# Redesigning a nanobody against the methyltransferase TsaA

A methionine sat on a strand in the middle of this binding site, offering a flexible, greasy side chain with an arginine close by. The target was the tRNA-Thr(GGU) m(6)t(6)A37 methyltransferase TsaA, possibly just one domain of it, and the binder was a 112-residue nanobody. Every structure and binding outcome here came from computational prediction, and nothing was measured at the bench.

Target sequence: MSKFNFIGMVRSKFKEPIDPKEMRKEESTIVINPKYVEGLDGIAENDYLQILFYFHLSEGYELKGARSYGKPRGVFASRSSRRPSPIGVTTVELLERRDNELVVKGLDAIDGTPILDIKPYTAIMDDAQKNIEEELKKNPKTT

Starting nanobody: EVQLVESGGGLVQAGGSLRLSCVASGITISDDLVAWYRQPPGNERDWVATIFDGWTLEADSVKGRFTVSRDNAKNTLYLQMNSLEPEDTATYYCWDVGNAIWGQGTLVTVSS

Backbone model:
Amino acid sequence: MSKFNFIGMVRSKFKEPIDPKEMRKEESTIVINPKYVEGLDGIAENDYLQILFYFHLSEGYELKGARSYGKPRGVFASRSSRRPSPIGVTTVELLERRDNELVVKGLDAIDGTPILDIKPYTAIMDDAQKNIEEELKKNPKTT
Amino acid sequence: EVQLVESGGGLVQAGGSLRLSCVASGITISDDLVAWYRQPPGNERDWVATIFDGWTLEADSVKGRFTVSRDNAKNTLYLQMNSLEPEDTATYYCWDVGNAIWGQGTLVTVSS
């Protein structure tokens, strides 16, 4: 039994995975189950969101890539969908909220993908370089 | 035994209608996300329709023609398929995300 609630799903023009770079160029809509719509209050104050989604069509996993033209990589050093917990995470630009719908750009999830969670992107927590820069402001060096 | 069982598939002429059923046994169908998918011959599974506890969403290719619904008293998910086209030929699966279970599928063949 799962303790996760799936709060919504993706609407996208892409029905099958393609090159994620191409997918991220297009807009997607995240449709939130109306049961959870109050959780969107204040979301439009954010320019960027982290979208956690389920690779629902992925089966099995590999802990290490298997092949010959370079060192194998461990799955946790990658964003492969074939991982023990098939969760994807992508930072997207929030373009618009329409009631229970969020129009976003930069999502690389296909049509019908279940949404686990949404978090605001904050540079202090999510961008290590930006966090380092803020620490330098608090404790500036002579140069 | 925990399972989802689809039924109601068959051969139908273009323009016809079918109603698919997905009956759960050994579990209660999840309140959150339950969906119909289809797999055309030789292709990957495509999302068809989703129901969130009475709220529904359909893929663009079937919008206006297919209707998803559920009957909690019968622990059953339905897909009403109208104005069927040859491109709707596929094996249809129900999927309960919260319980992490797929049905075995039911074949729909739409002849021209």

Numbering runs sequentially along each chain and does not follow an antibody scheme.

In the starting model, the binder's W47, T50, F52 and L57 gathered around that methionine, the target's M9. Binder W55 lay against target V31 and P34, while Y37, W95, V97 and W102 from the framework and CDR3 covered a patch formed by target F6, Y54, H56, L57 and P114. Salt bridges joined binder D32 to target K35 and binder D60 to target R11. Both chains had a leucine at position 57, so watch which is meant.

All mutations were in the nanobody. Each variant was built on and compared with the parent, meaning the best design up to that point.

## 1. T50S

T50S was predicted to leave binding about the same. The CDR2 threonine had rested against target M9, whereas serine, one methyl group smaller, only grazed it. Elsewhere, binder V97 picked up a contact with target P114. The methyl group apparently contributed little, or its loss was offset, and the parent kept T50.

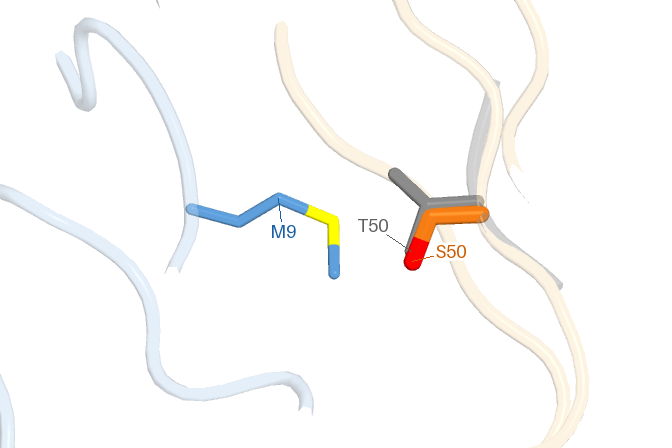
T50S beside target M9, with the old side chain in gray, the new one in orange and the target in blue. Dashes in these pictures mark polar contacts in a single prediction; the text counts only contacts that most of the models share.

## 2. E58D

Shortening this CDR2 acid with E58D made no real difference to predicted binding. Glutamate had only brushed target R11, and with aspartate the residue formed a backbone hydrogen bond to it. An acid near an arginine might suggest a salt bridge, but neither side chain made one. The mutation was not kept.

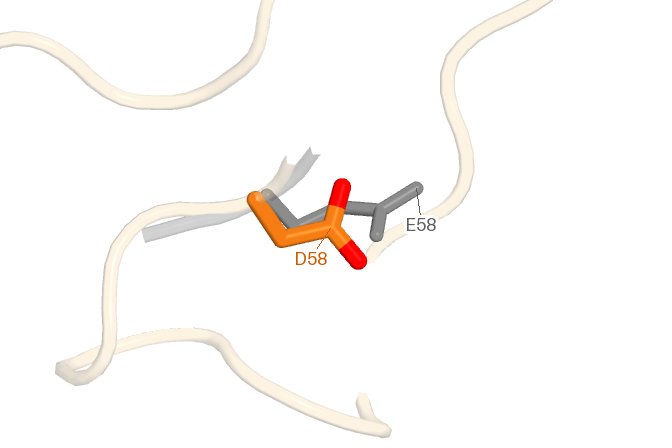
E58D, with no target residue close enough to be drawn.

## 3. L33Y

With L33Y in CDR1, predicted binding stayed roughly level. Leucine had packed against target P114. Tyrosine kept that contact, reached target F6 and M9, and hydrogen-bonded to the backbone of target G112, while binder V97 also came against P114.

An aromatic ring with a polar tip looked well matched to this surface, yet the richer interface brought no advantage. One possibility is that the cost of stripping water from the hydroxyl cancelled the gain. L33 stayed.

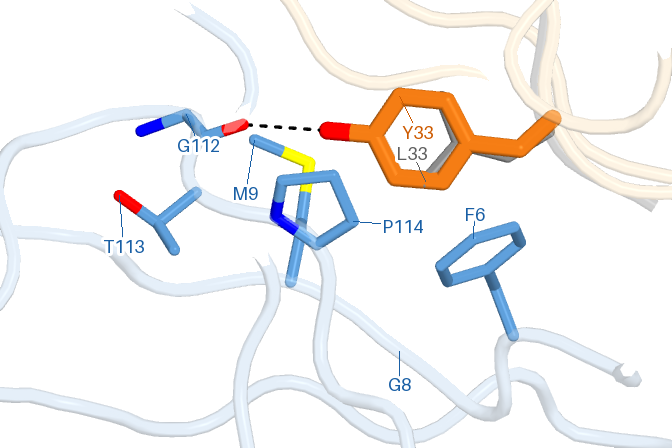
L33Y with target F6, G8, M9, G112, T113 and P114.

## 4. E58Q

E58Q was also predicted to have little effect on binding. Glutamine kept the length of glutamate without its charge, and it skimmed target R11 just as lightly. Together with the aspartate variant, this suggested that neither charge nor length mattered much at position 58. The starting design remained the parent.

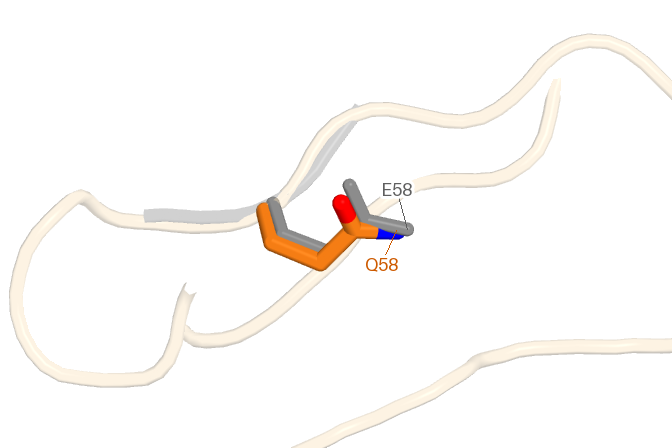
E58Q, shown without target residues because none lay near enough.

## 5. L57V

The CDR2 mutation L57V was predicted to boost binding, and this variant became the parent. The binder's leucine had touched target M9, R11 and V31, while the shorter valine touched only M9.

The surrounding interface adjusted too. Binder L33 gained target F6, D46 settled against target K15, and E44 moved near the like-charged target E16. Binder Y37 lost its hydrogen bond to the backbone of target G112, W47 left target R11, and W95 left target Y54.

Those exchanges did not add up to an obvious gain. A plausible reading is that valine preserved a hydrophobic contact with the methionine while taking up less room, letting the nanobody sit more comfortably. Its β-branched shape also suits an extended backbone.

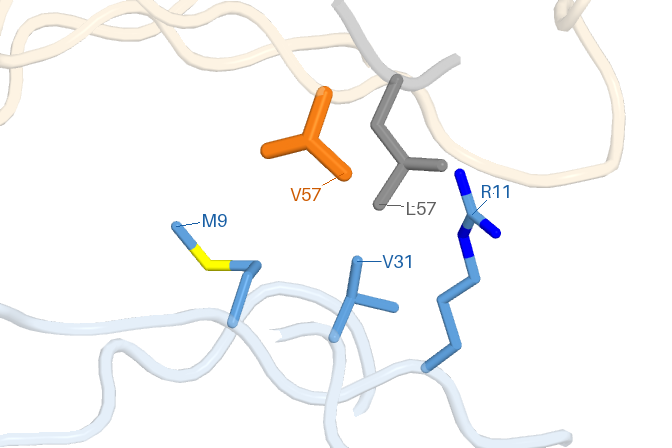
L57V with target M9, R11 and V31.

## 6. L33R

Predicted binding was essentially unchanged by L33R. In the new parent, leucine lay against target F6 and P114. Arginine kept F6, gave up P114 and hydrogen-bonded to the backbone of target F4.

Arginine's long aliphatic stem can stand in for a hydrophobic residue while its charged tip finds a polar partner, which may explain the even trade. Position 33 had now tolerated both an aromatic and a charged replacement, and leucine was retained.

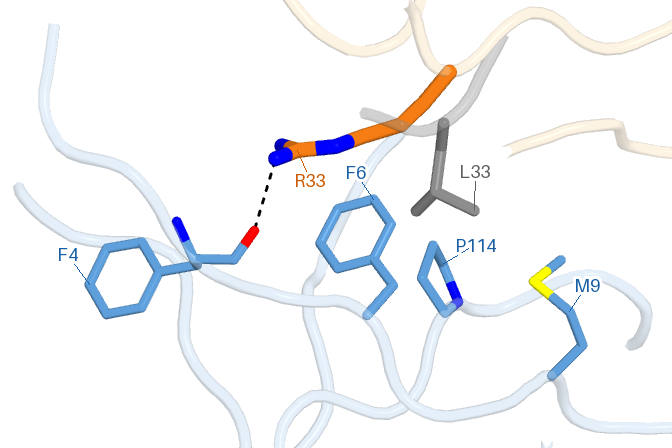
L33R with target F4, F6, M9 and P114.

## 7. A59W

A59W, in CDR2, was predicted to diminish binding. Alanine had made only glancing contact with target D111. Tryptophan hydrogen-bonded to that aspartate and packed against target K15.

The new contacts looked favorable and did not explain the loss. A large hydrophobic ring may have been awkward to accommodate at this charged edge of the site, or it may have disturbed the binder's own backbone next to D60. The parent kept alanine.

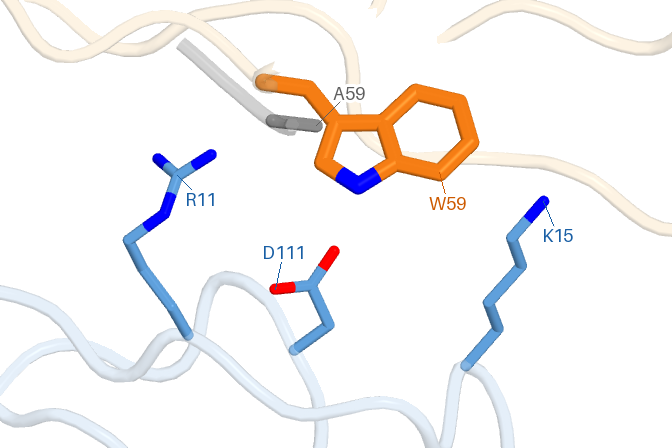
A59W with target R11, K15 and D111.

## 8. D31G

Removing a CDR1 side chain through D31G was predicted to boost binding. Neither aspartate nor glycine made a lasting contact with the target, so the contacts offered no explanation.

Glycine can adopt backbone angles that other residues find costly, and the mutation also removed a negative charge next to binder D32. Either effect might have helped the loop settle, though both are guesses. The parent now carried L57V + D31G.

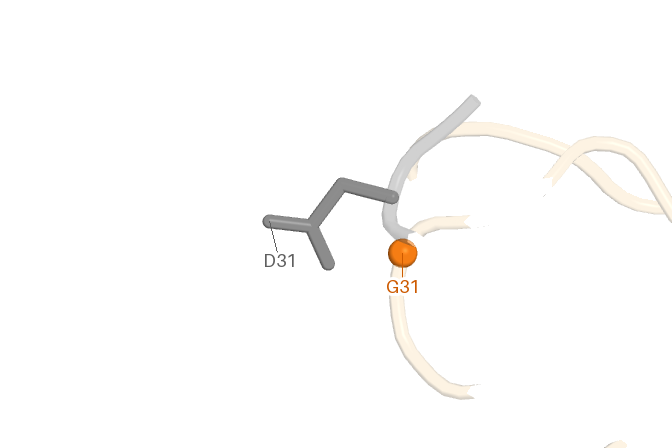
D31G, with no target residue within drawing range.

## 9. V57L

Putting leucine back with V57L was predicted to diminish binding sharply. Valine had contacted target M9 alone, and leucine again spread across M9, R11 and V31. Meanwhile, binder W95 lost its contact with the target's L57.

This repeated the earlier comparison in reverse, now with G31 present, and valine came out ahead both times. Leucine's extra reach may have kept other parts of the binder from seating well, which would fit the lost CDR3 contact. V57 was kept.

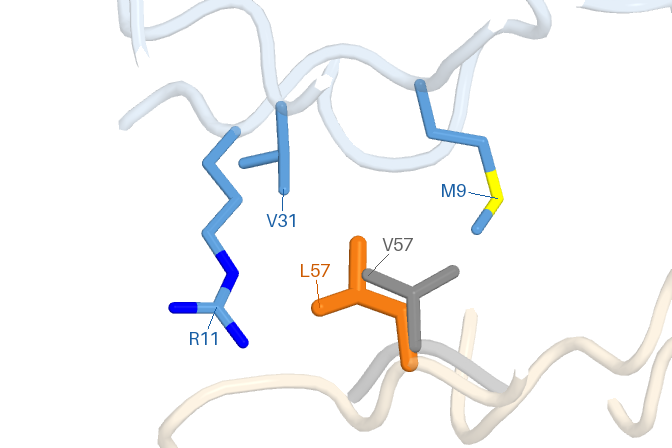
V57L with target M9, R11 and V31.

## 10. W55F

W55F left predicted binding close to that of the parent. The CDR2 tryptophan had covered target G8, M9 and the stretch from V31 to P34. Phenylalanine still lay along V31, I32, N33 and P34 but no longer reached G8 or M9, and binder F52 took up contact with G8.

A smaller aromatic face seemed sufficient here, and the indole nitrogen was apparently dispensable. With nothing gained, W55 remained.

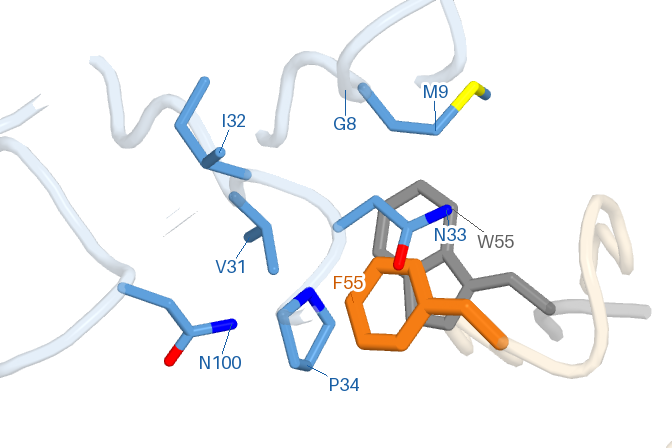
W55F with target G8, M9, V31, I32, N33, P34 and N100.

## 11. A59I

The model predicted that A59I would diminish binding. Isoleucine, like alanine, scarcely reached target D111, so the contacts again gave no clear cause.

Two quite different large hydrophobic residues had now fared worse than alanine, one with new target contacts and one without. The simplest inference was that position 59 disliked added hydrophobic bulk, perhaps for reasons within the nanobody itself. The mutation was dropped.

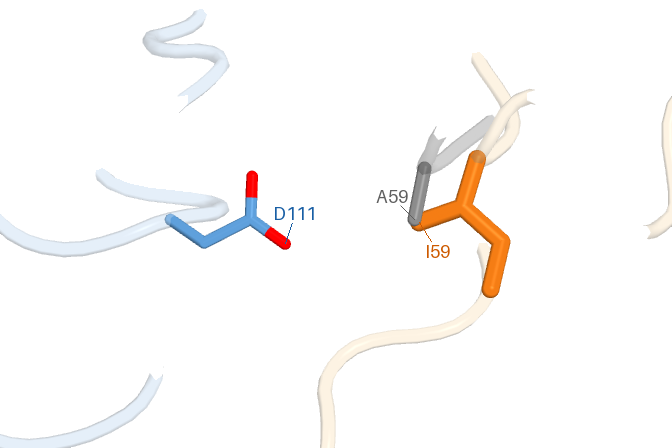
A59I beside target D111.

## 12. V57D

V57D was predicted to diminish binding severely. Valine had sat against target M9, but with aspartate the model could not place the nanobody reliably, so there were no new contacts to interpret.

Aspartate is close to valine in size, but it would put a charge against a nonpolar methionine, where shedding water is expensive. Nearby target R11 evidently did not compensate. Taken with the leucine results, this suggested that the position needed to be both compact and hydrophobic. Valine stayed.

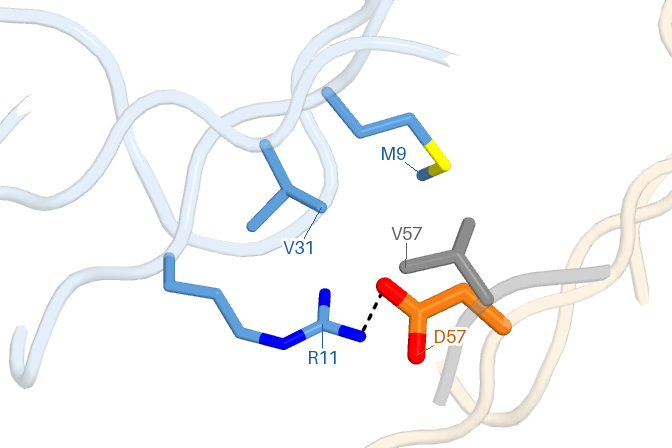
V57D with target M9, R11 and V31.

## 13. F52G

Deleting a CDR2 ring with F52G was predicted to diminish binding. In this parent, phenylalanine packed against target F6, while glycine had no persistent target contact. Target V31 also changed partners, losing binder W55 and gaining binder V57.

The likely cost was the missing hydrophobic contact with F6, perhaps along with a looser loop that supported W55 less well. F52 was retained.

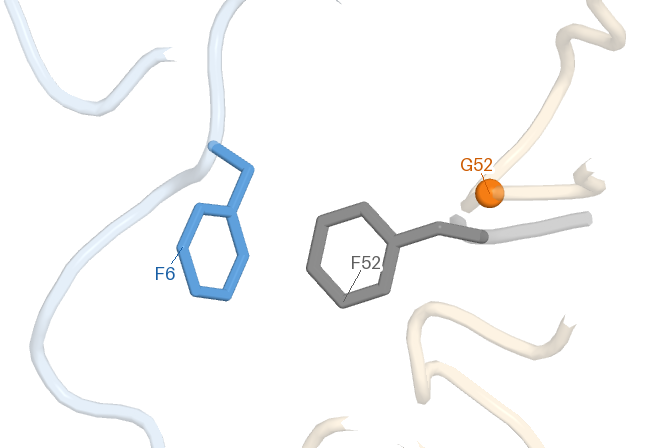
F52G beside target F6.

## 14. W55Q

W55Q was predicted to diminish binding as well. Of tryptophan's broad footprint across target G8, M9 and V31 to P34, glutamine kept only P34, adding a hydrogen bond to target N100.

The whole nanobody shifted. Binder Y37 gained packing against target H56, W47 against R11, and F52 against G8. Binder L33 left target F6, D46 left K15, and E44 moved away from E16.

Since phenylalanine had been tolerated, the probable requirement was a broad hydrophobic face that helped fix the pose. A flexible amide with a hydrogen bond did not appear to replace it, and the parent kept W55.

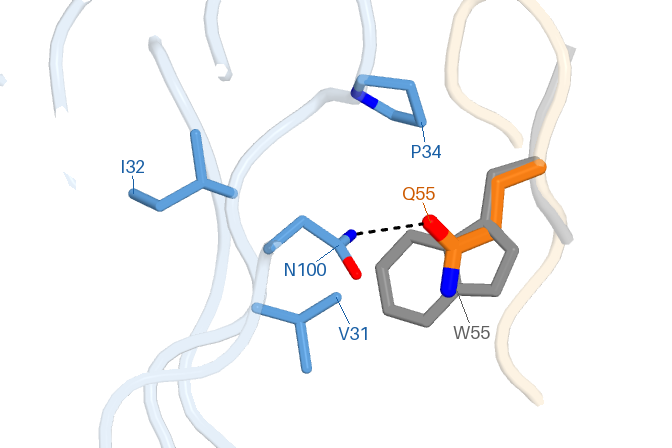
W55Q with target V31, I32, P34 and N100, with the old binder laid onto the new pose.

## 15. F52L

F52L neither boosted nor diminished predicted binding appreciably. Leucine packed against target F6 just as phenylalanine had. Set beside the glycine variant, this suggested that position 52 needed hydrophobic bulk but not necessarily an aromatic ring. The parent was left unchanged.

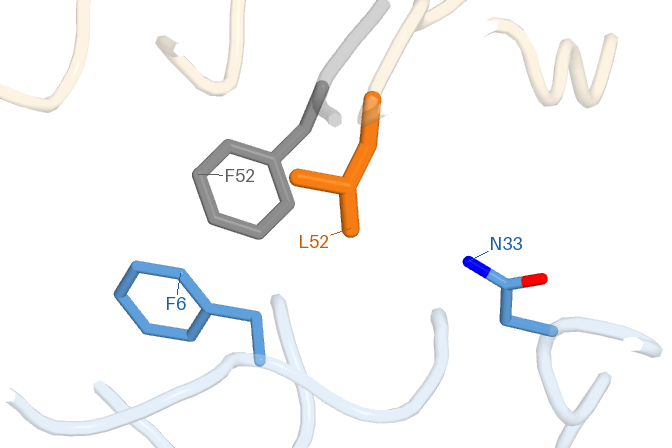
F52L with target F6 and N33.

## 16. G98H

In CDR3, G98H was predicted to boost binding. Neither glycine nor histidine held a consistent contact with the target, although binder F52 gained one with target G8.

That small change did not clearly account for the result. Replacing glycine restricts the backbone, so histidine may have steadied the short loop carrying W95 and V97. The mutation was carried forward, giving a parent with L57V + D31G + G98H.

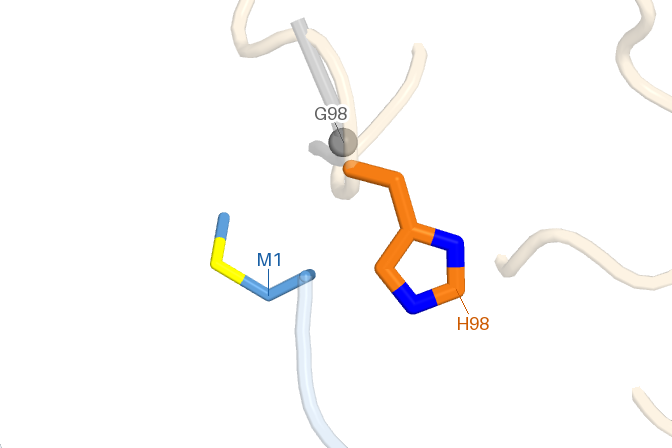
G98H with target M1.

## 17. T50P

T50P was predicted to diminish binding by a large margin. Proline still packed against target M9, as threonine had, but the surroundings changed. Binder D46 formed a salt bridge with target K15 while approaching the like-charged target D111, and W47 hydrogen-bonded to D111. Binder Y37 lost the target's L57, and K63 moved away from target R11.

Serine had been tolerated despite hardly reaching M9, so the trouble probably lay in the backbone. Proline lacks an amide hydrogen and restricts backbone angles, which could distort the strand leading into the CDR2 loop. The mutation was rejected.

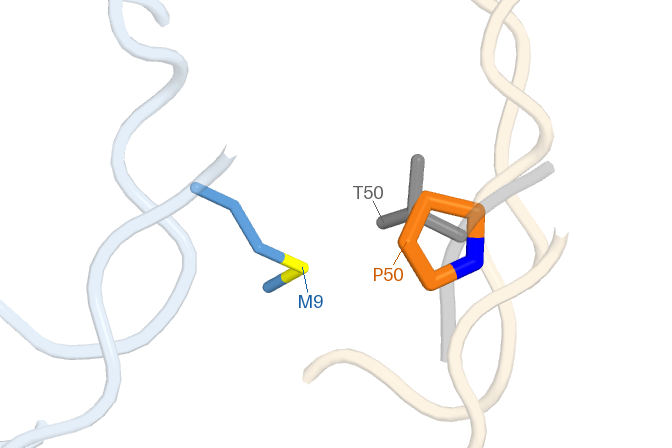
T50P beside target M9.

## The best design

The best design overall was D31G + L57V + G98H. It had a confidently modelled interface and was predicted to bind far better than the starting nanobody.

Final sequence: EVQLVESGGGLVQAGGSLRLSCVASGITISGDLVAWYRQPPGNERDWVATIFDGWTVEADSVKGRFTVSRDNAKNTLYLQMNSLEPEDTATYYCWDVHNAIWGQGTLVTVSS

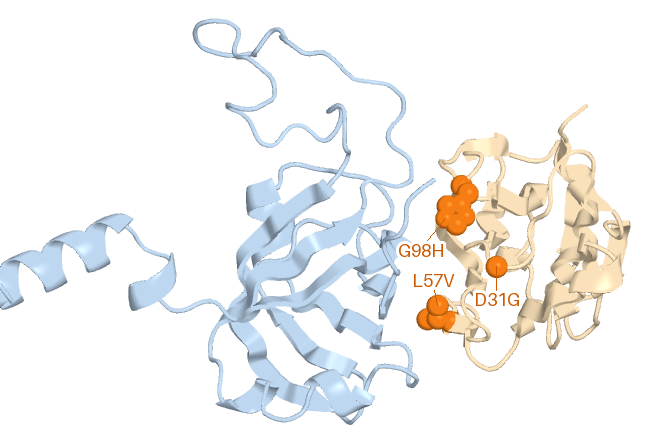
The whole final complex, with the target in pale blue, the binder in pale orange and the side chains that differ from the start as orange spheres.

## What this target wants from a binder

The predictions favored a close-fitting hydrophobic cover around target M9, supplied by binder W47, T50, F52 and V57. Position 57 was especially demanding, with compact valine preferred to both leucine and aspartate. Position 52 did well with phenylalanine or leucine against target F6, and position 55 with tryptophan or phenylalanine along target V31 to P34. Threonine and serine both served at position 50.

In the final model, binder Y37, W95, V97 and W102 covered target F6, Y54, H56 and L57, while salt bridges joined binder D53 to target K35 and D60 to R11. These binder residues were never mutated, so their individual importance was untested.

Positions 33 and 58 accepted every replacement tried. Glycine at 31 and histidine at 98 were favored without steady target contacts, which makes loop residues just outside the interface worth exploring.

The predictions argued against proline at 50, glycine at 52, glutamine at 55, leucine or an acid at 57, and bulky hydrophobic residues at 59. Around this methionine, they favored side chains that fitted neatly over those that simply touched more of the target.